The target is a universal stress protein family protein, or possibly one domain of it: MKEGSAMTPLPSHPRRDRAPRLARAGLVRPVAAVLTDRIDDLAVAETAARMALPRRVPLLLIAVMPPDIHRQGDGPLSAPLRAVLARVMPRIGPHATGYIPEVFHLPSGRGSRLAAAGELLALAARHRAPDVVAARSGPEGLDAFTLIEAASLRGGQSVHTVAPAAWVPLRSPSP

The starting design is a 64-residue minibinder: GYDSEPLIFPFKNKNGKTMKNLFAILTDKETGESVILPIPNPAEEVTEEDIKAHIEKAIALLDQ

A model of the two together, with the target as the first chain:
């Protein structure tokens, strides 16, 4: 293998070079926010930012997207990702030291019911994000119960759920 | 190297005055990976020179 190359081979782990760069910029141990293009995204992002504030850490903004039918994406940030960011960034901007956007495409095939959650948690773990904030409901395989079960099996991560936004009638008596 | 793009969101403070949250989107030209960093804005107006200076500092840290 090495002798077949006329030039210096690329490093075996080129993406791992990002971690020292992020560390020098202070972008380490983020709180992850799972954003699914739903109204709950506001509460998820805000909860993640409130967790990150006292720790002085960034947010890892994981935008869940439909299965990737095309392998060629748009530029650095796609239009759907920018739309999600535009909705949540005004609410969370003062609370975090920085933001690391990531895209997570739902799996296209049938796998175990924990496969999507395991892959999403693996993405968070590559960023050393031990805390993951998610809404109670979500796309199939990414609801809070499924994420909690997957995190329990992996170890090393905590999933923090946010209750769904609900209309509460005024004047309704609480027992 | 990095490409940079400003990102500005207006918001209203507790007094009802419109303020700006300023950010830079920094995208690694080789990998396509991005980060979004806040730009310090101690005054209500920040010059383009100040924005460029903060972006250049952030890129220098990321490129080390």
């Amino acid at each position: 293998m090495k002798e077949g190359s006329a030039m210096t081979p690329l490093p075996s782990h080129p993406r791992r070079d990002r971690a020292p760069r992020l560390a020098r910029a202070g972008l380490v141990r983020p709180v992850a926010a799972v954003l699914t293009d739903r109204i709950d995204d506001l509460a998820v992002a805000e909860t993640a930012a409130r967790m990150a504030l006292p720790r002085r850490v960034p947010l890892l903004l994981i935008a869940v997207m439909p299965p990737d039918i095309h392998r060629q994406g748009d530029g650095p940030l796609s239009a759907p990702l920018r739309a999600v960011l535009a909705r949540v960034m005004p609410r969370i901007g003062p609370h975090a030291t920085g933001y690391i956007p990531e895209v997570f495409h739902l799996p296209s095939g049938r796998g175990s019911r924990l496969a999507a959650a395991g892959e999403l948690l693996a993405l968070a773990a590559r960023h050393r994000a031990p805390d993951v904030v998610a809404a109670r409901s979500g796309p199939e395989g990414l609801d809070a119960f499924t994420l909690i079960e997957a995190a329990s099996l992996r170890g090393g991560q905590s999933v923090h759920t946010v209750a769904p936004a609900a209309w509460v009638p005024l004047r309704s008596p609480s027992p | 190297g990095y490409d940079s793009e400003p990102l500005i969101f207006p918001f209203k403070n507790k007094n009802g005055k419109t303020m700006k949250n300023l950010f830079a989107i920094l995208t690694d030209k080789e990998t396509g990976e991005s980060v979004i960093l806040p730009i310090p804005n101690p005054a209500e107006e920040v010059t383009e020179e100040d924005i460029k200076a903060h972006i250049e500092k952030a890129i220098a840290l990321l490129d080390q």

The site on the target combines a helical stretch bearing R82, L85, A86, M89 and P90, a strand running from Y99 to P101, and loops carrying P76, L77, G93 and P94. Nearer the target's N-terminus lie R21, L22, A25 and L27. The binder meets this largely nonpolar surface with three strands, pairing the backbone of its I36 with that of target Y99, while its E5 and D28 form salt bridges with target R82 and R21. Every structure and binding outcome here comes from computation, with no experiment behind it. Each round makes replacements in the template, the best design so far, and is compared with it.

The first round makes two replacements in the binder's second strand, N21Y and I25F. N21 only grazes target P90, G93 and P94, and I25 rests against target L77. The variant scores above the starting design and becomes the template. The new tyrosine lies on target G93 and P94, and the phenylalanine reaches target P76, L81 and P101 as well as L77. Flat rings suit the nonpolar faces of prolines, so fuller burial is a likely reason, though this round cannot divide the credit.

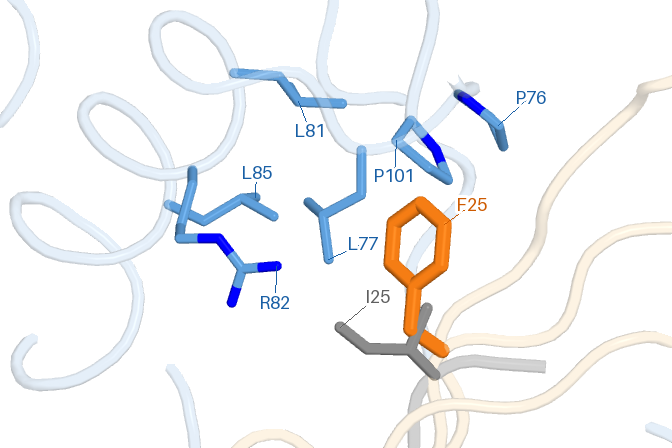
Binder I25F among target P76, L77, L81, R82, L85 and P101, with the old side chain in gray, the new one in orange and target residues in blue. In every panel, a dashed line is a polar contact in that particular model; the text follows the consensus of the predictions, so the two can differ.

Round two tries L7R in the first strand, where the leucine lightly brushes target L77, R82 and L85. The predicted effect is negative. The arginine sits close to target R82, and the binder's F9 loses touch with target L85 and A86. Repulsion between like charges may contribute, as may the difficulty of fitting a longer side chain here.

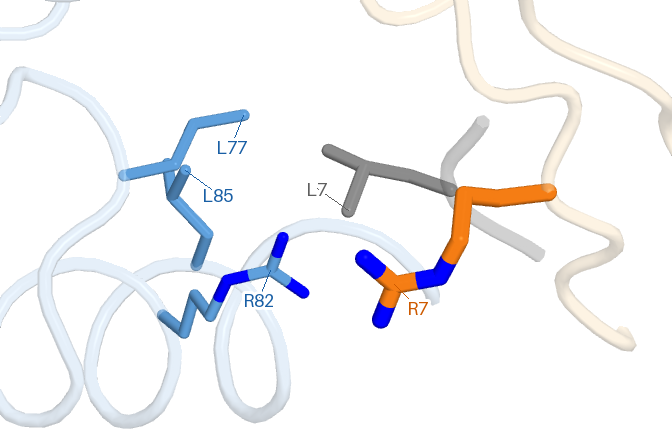
Binder L7R beside target L77, R82 and L85.

In round three, E5D shortens a first-strand residue that leans on target L77 and forms the salt bridge with R82. The variant scores about level with the template, which stays. Aspartate keeps the contact with L77 but loses the bridge. That ion pair apparently adds little, as is common where charges remain exposed to water.

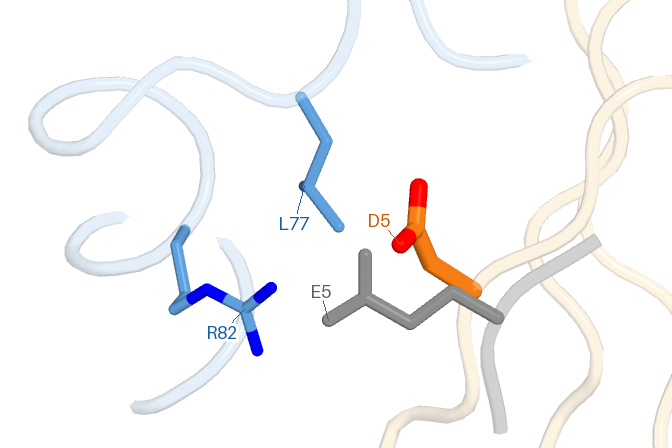
Binder E5D with target L77 and R82.

Round four brings F9M, again in the first strand, where the phenylalanine covers target L85, A86, M89 and P90. This design scores below the template. Methionine retains A86, M89 and P90 but lets go of L85, and the binder's F25 parts from target L81. A slim, flexible chain probably covers this helical surface less well than a broad ring.

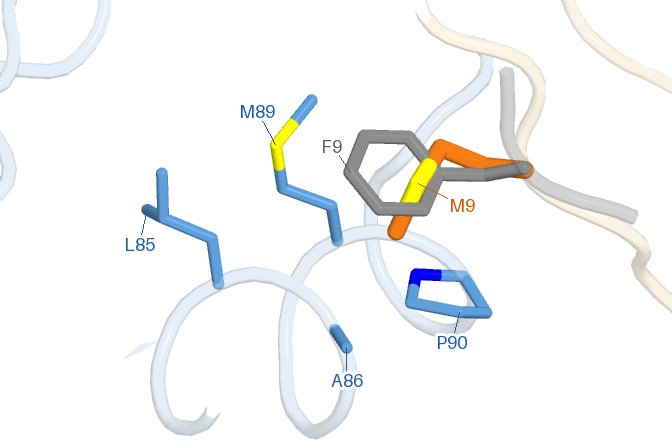
Binder F9M against target L85, A86, M89 and P90.

Round five pairs K14E with F25I. K14 lies in a binder loop with no lasting hold on the target, while F25 touches target P76, L77, L81 and P101. Together they have a negative predicted effect. E14 is no more engaged than the lysine, and isoleucine keeps only L77. The lost ring is the likelier cause, although it is not tested alone.

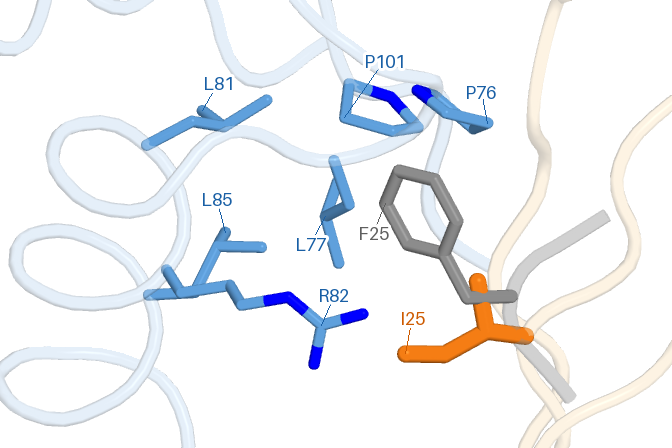
Binder F25I among target P76, L77, L81, R82, L85 and P101.

With L7F, round six puts a ring in place of the leucine that skims target L77, R82 and L85. The variant scores far below the template. No dependable bound arrangement emerges, so there are no new contacts to read. Because phenylalanine is uncharged, the result suggests that size or shape matters at this position, whatever charge may add.

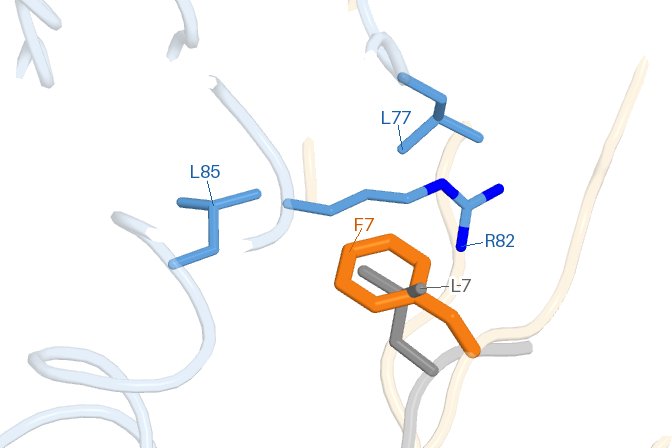
Binder L7F near target L77, R82 and L85.

Round seven combines F9Y, K14E and D63N. F9 covers target L85, A86, M89 and P90, K14 stays clear of the target, and D63, in the binder's helix, grazes target R21 and R24. The predicted effect is positive, and all three replacements enter the template. Tyrosine keeps the helical contacts of phenylalanine, neither E14 nor N63 engages the target consistently, and the bridge from binder D28 to target R21 disappears. These contacts do not explain the gain, and no single replacement can claim it.

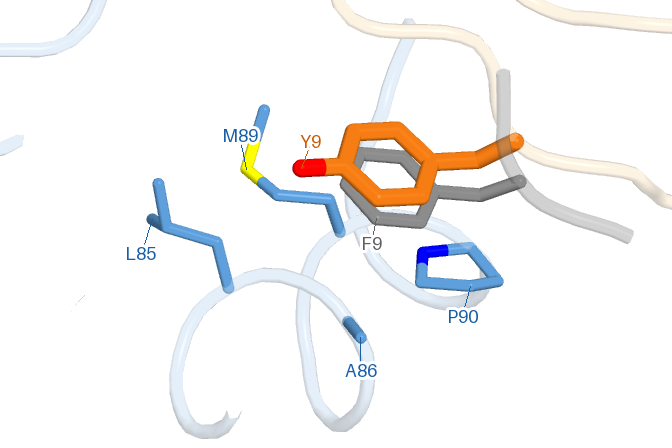
Binder F9Y against target L85, A86, M89 and P90.

Round eight alters the third strand with S34F, V35E and P38L. S34 sits against target P101, V35 lightly touches target Y99 and P101, and P38 rests on target T97. The predicted effect is strongly negative, and the complex cannot be modelled with confidence. These positions flank the binder's I36, so added bulk or charge may disturb its backbone pairing with target Y99. Any of the replacements could be responsible.

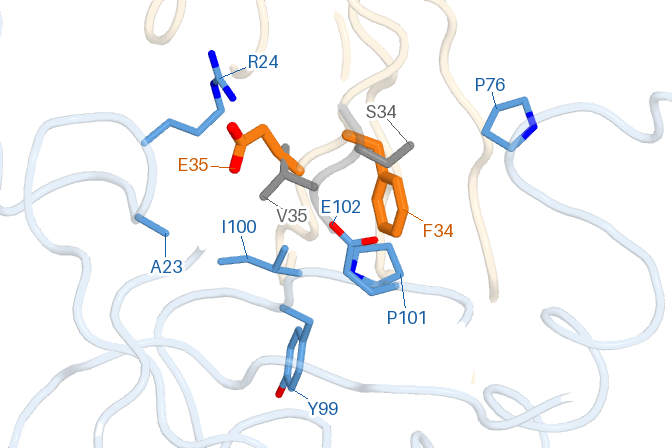
Binder S34F and V35E, overlaid on the template's pose, with target A23, R24, P76 and Y99 to E102.

Round nine introduces Y9A, F11T and Y21V. Y9 spans target L85, A86, M89 and P90, F11 just reaches P90, and Y21 lies over target P90, G93 and P94. The design scores far below the template and has no trustworthy placement on the target. Removing these neighboring rings together probably strips away much of the nonpolar cover around P90, though their individual shares are unknown.

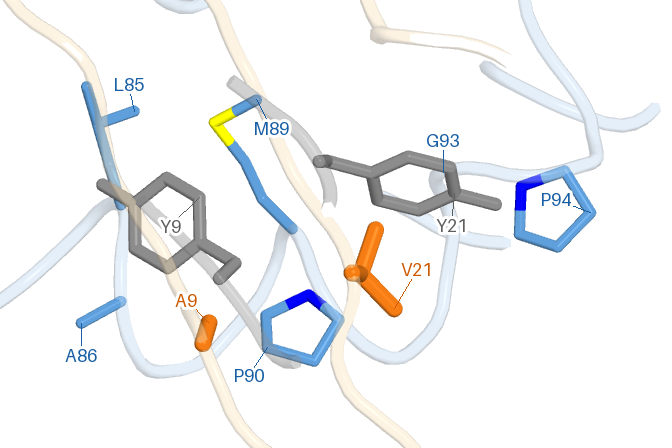
Binder Y9A and Y21V with target L85, A86, M89, P90, G93 and P94.

In round ten the replacement is L7Y, at a leucine now in faint contact with target L77 and L85. Its predicted effect is strongly negative. The tyrosine lies against target R82 and hydrogen-bonds to it, but the binder moves, and its F25 loses target P76 and P101. Arginine, phenylalanine and tyrosine are all larger than leucine, so limited room is a plausible common cause. A new hydrogen bond can come at the expense of packing elsewhere.

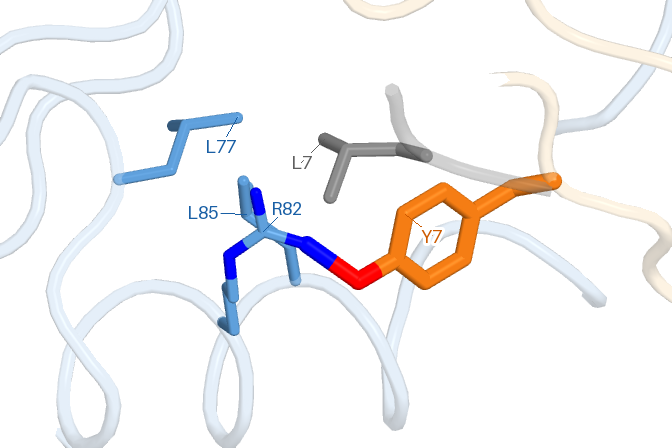
Binder L7Y beside target L77, R82 and L85.

Round eleven joins L7P with F25W. The leucine brushes target L77 and L85, and the phenylalanine nestles among target P76, L77, L81 and P101. The pair scores far below the template, leaving the bound structure uncertain. Proline lacks a backbone NH and tends to disrupt strands, while tryptophan may overfill the space that phenylalanine occupies. Either could account for the result.

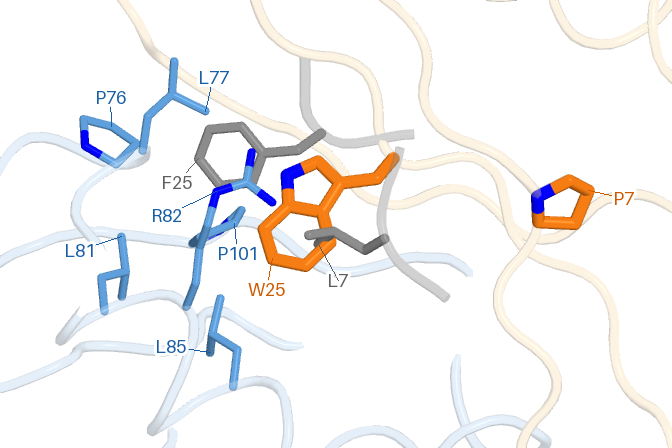
Binder F25W and L7P with target P76, L77, L81, R82, L85 and P101.

Round twelve tests Y21Q, replacing the binder's ring over target P90, G93 and P94. The predicted effect is roughly neutral, and the template keeps its tyrosine. Glutamine still lies along G93 and P94, and the binder's F11 now reaches P94 too. A ring therefore seems dispensable here, which, together with round five, points to F25 as the more likely source of the first round's gain.

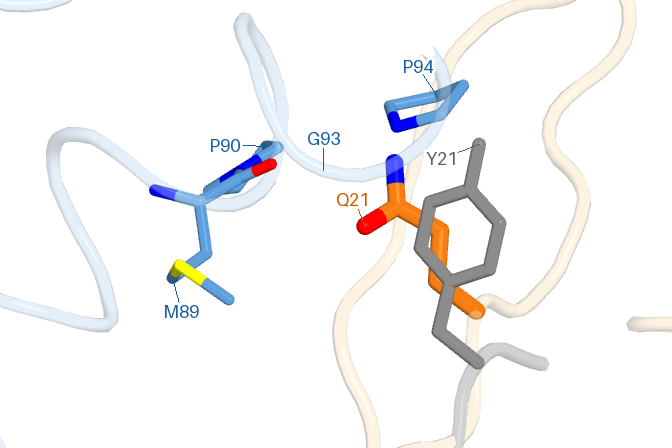
Binder Y21Q near target M89, P90, G93 and P94.

Round thirteen makes the replacement Y9R, where the tyrosine lies across target L85, A86, M89 and P90. The variant scores far below the template, and no reliable complex is obtained. Those target residues offer no partner for a charge, so burying arginine against them would be costly. As with methionine, the loss of the flat aromatic ring probably matters too.

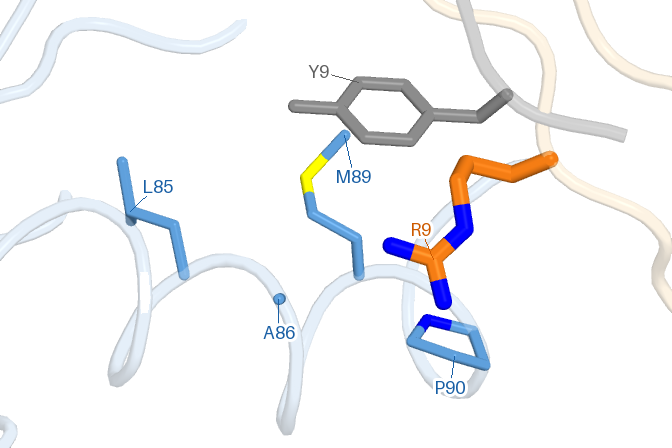
Binder Y9R with target L85, A86, M89 and P90.

Round fourteen groups F23L, V35D and L62V. F23, in the second strand, contacts target M89, G93 and Y99, V35 skims target Y99 and P101, and L62, in the helix, meets target L22. The predicted effect is negative. The binder settles differently, with L23 keeping M89 and Y99 but not G93, D35 only grazing target R18, Y99 and P101, and V62 just reaching target P20. Smaller nonpolar side chains and an acid without a firm partner could each contribute.

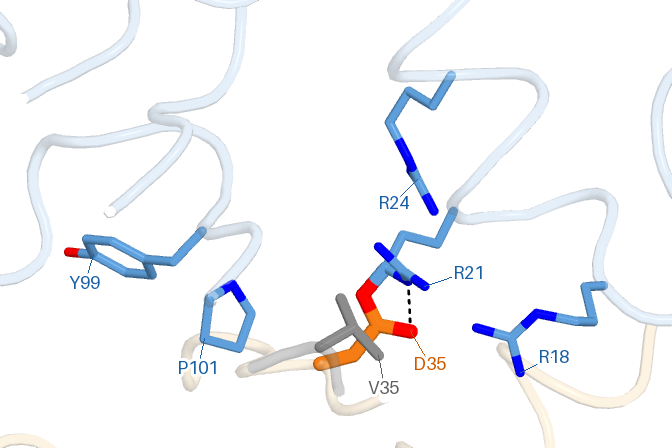
Binder V35D among target R18, R21, R24, Y99 and P101.

In round fifteen, D28E lengthens a second-strand acid that has no persistent target contact in the template. It scores about the same and is not carried forward. Glutamate forms a salt bridge with target R21, but the binder repositions and its Y21 leaves target G93. The bridge may be worth little, or the movement may cancel its benefit.

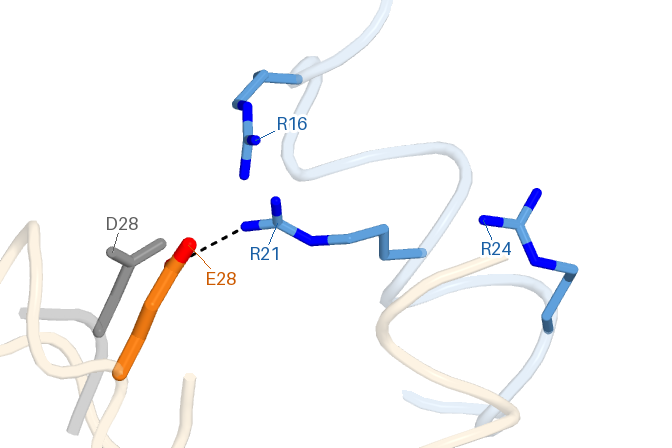
Binder D28E with target R16, R21 and R24.

Round sixteen, Y2F, removes the hydroxyl from a first-strand tyrosine that lightly touches target R24. The variant scores above the template and takes its place. The phenylalanine lies against target R21, which also regains its bridge with binder D28 and forms a hydrogen bond with binder N63. Aromatic rings pack well along arginine side chains, and this one may help hold R21 where the polar partners can reach it.

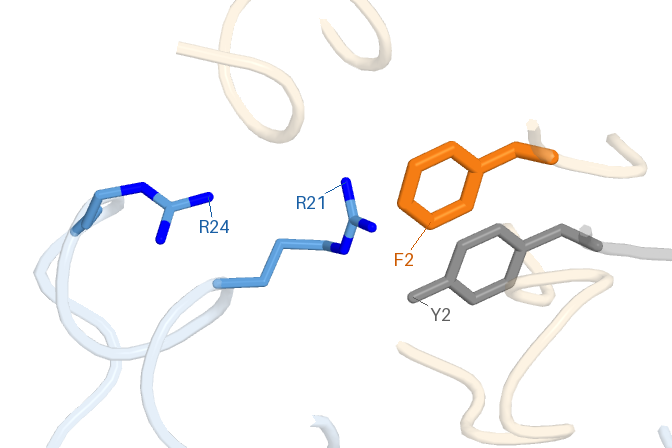
Binder Y2F beside target R21 and R24.

Round seventeen tries I39D, in the loop after the third strand, where the isoleucine has no regular contact with the target. The predicted effect is strongly positive, and the replacement is kept. The aspartate merely grazes target P94, and binder F23 loses target G93, so the contacts do not account for the gain. An effect on the binder's own loop is possible but unproven.

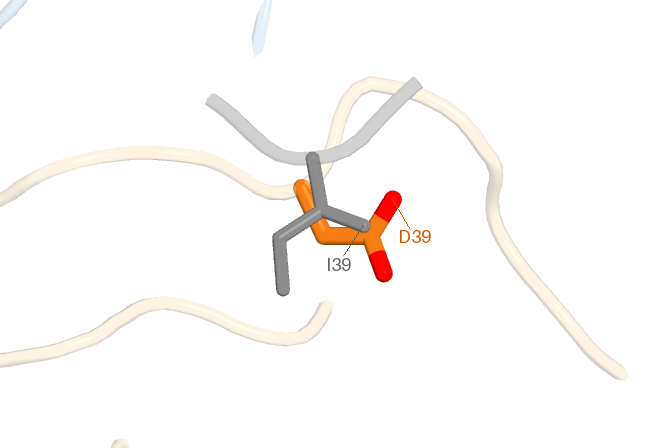
Binder I39D, with no target residue close enough to be drawn.

This last template is the best design overall: GFDSEPLIYPFKNENGKTMKYLFAFLTDKETGESVILPDPNPAEEVTEEDIKAHIEKAIALLNQ

It carries Y2F, F9Y, K14E, N21Y, I25F, I39D and D63N, scores far above the starting design, and has a confidently predicted interface.

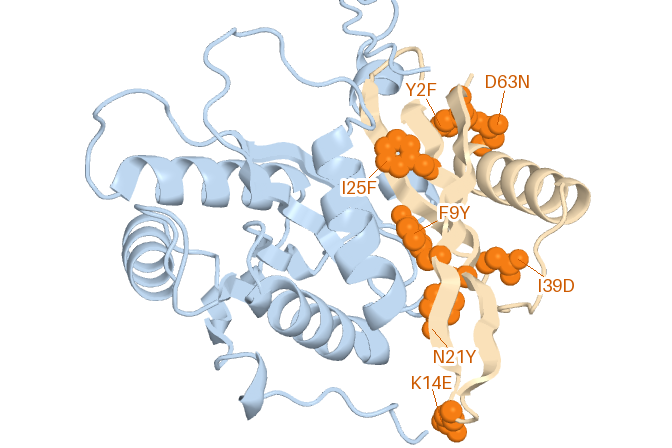
The whole final complex, with the target in pale blue, the binder in pale orange and the side chains that differ from the start as orange spheres.

For this target, the predictions favor aromatic side chains presented from a sheet. Binder position 9 does best with tyrosine or phenylalanine across target L85, A86, M89 and P90, and position 25 appears to prefer phenylalanine among target P76, L77 and P101. Binder F23 against target M89 and Y99, and the backbone pairing of binder I36 with target Y99, persist in the best design, though neither is tested alone. The predictions also favor phenylalanine at binder position 2, against target R21, and aspartate at position 39, for reasons that remain unclear. Position 21 accepts tyrosine or glutamine, and gaining or losing a salt bridge through the acids at positions 5 and 28 makes little predicted difference.

The modelled results argue against enlarging the binder's L7 and against methionine or arginine at position 9. Less certainly, because these changes come in combinations, they discourage proline at position 7, isoleucine or tryptophan at position 25, stripping the rings around target P90, and adding bulk or acidic side chains beside the binder's I36.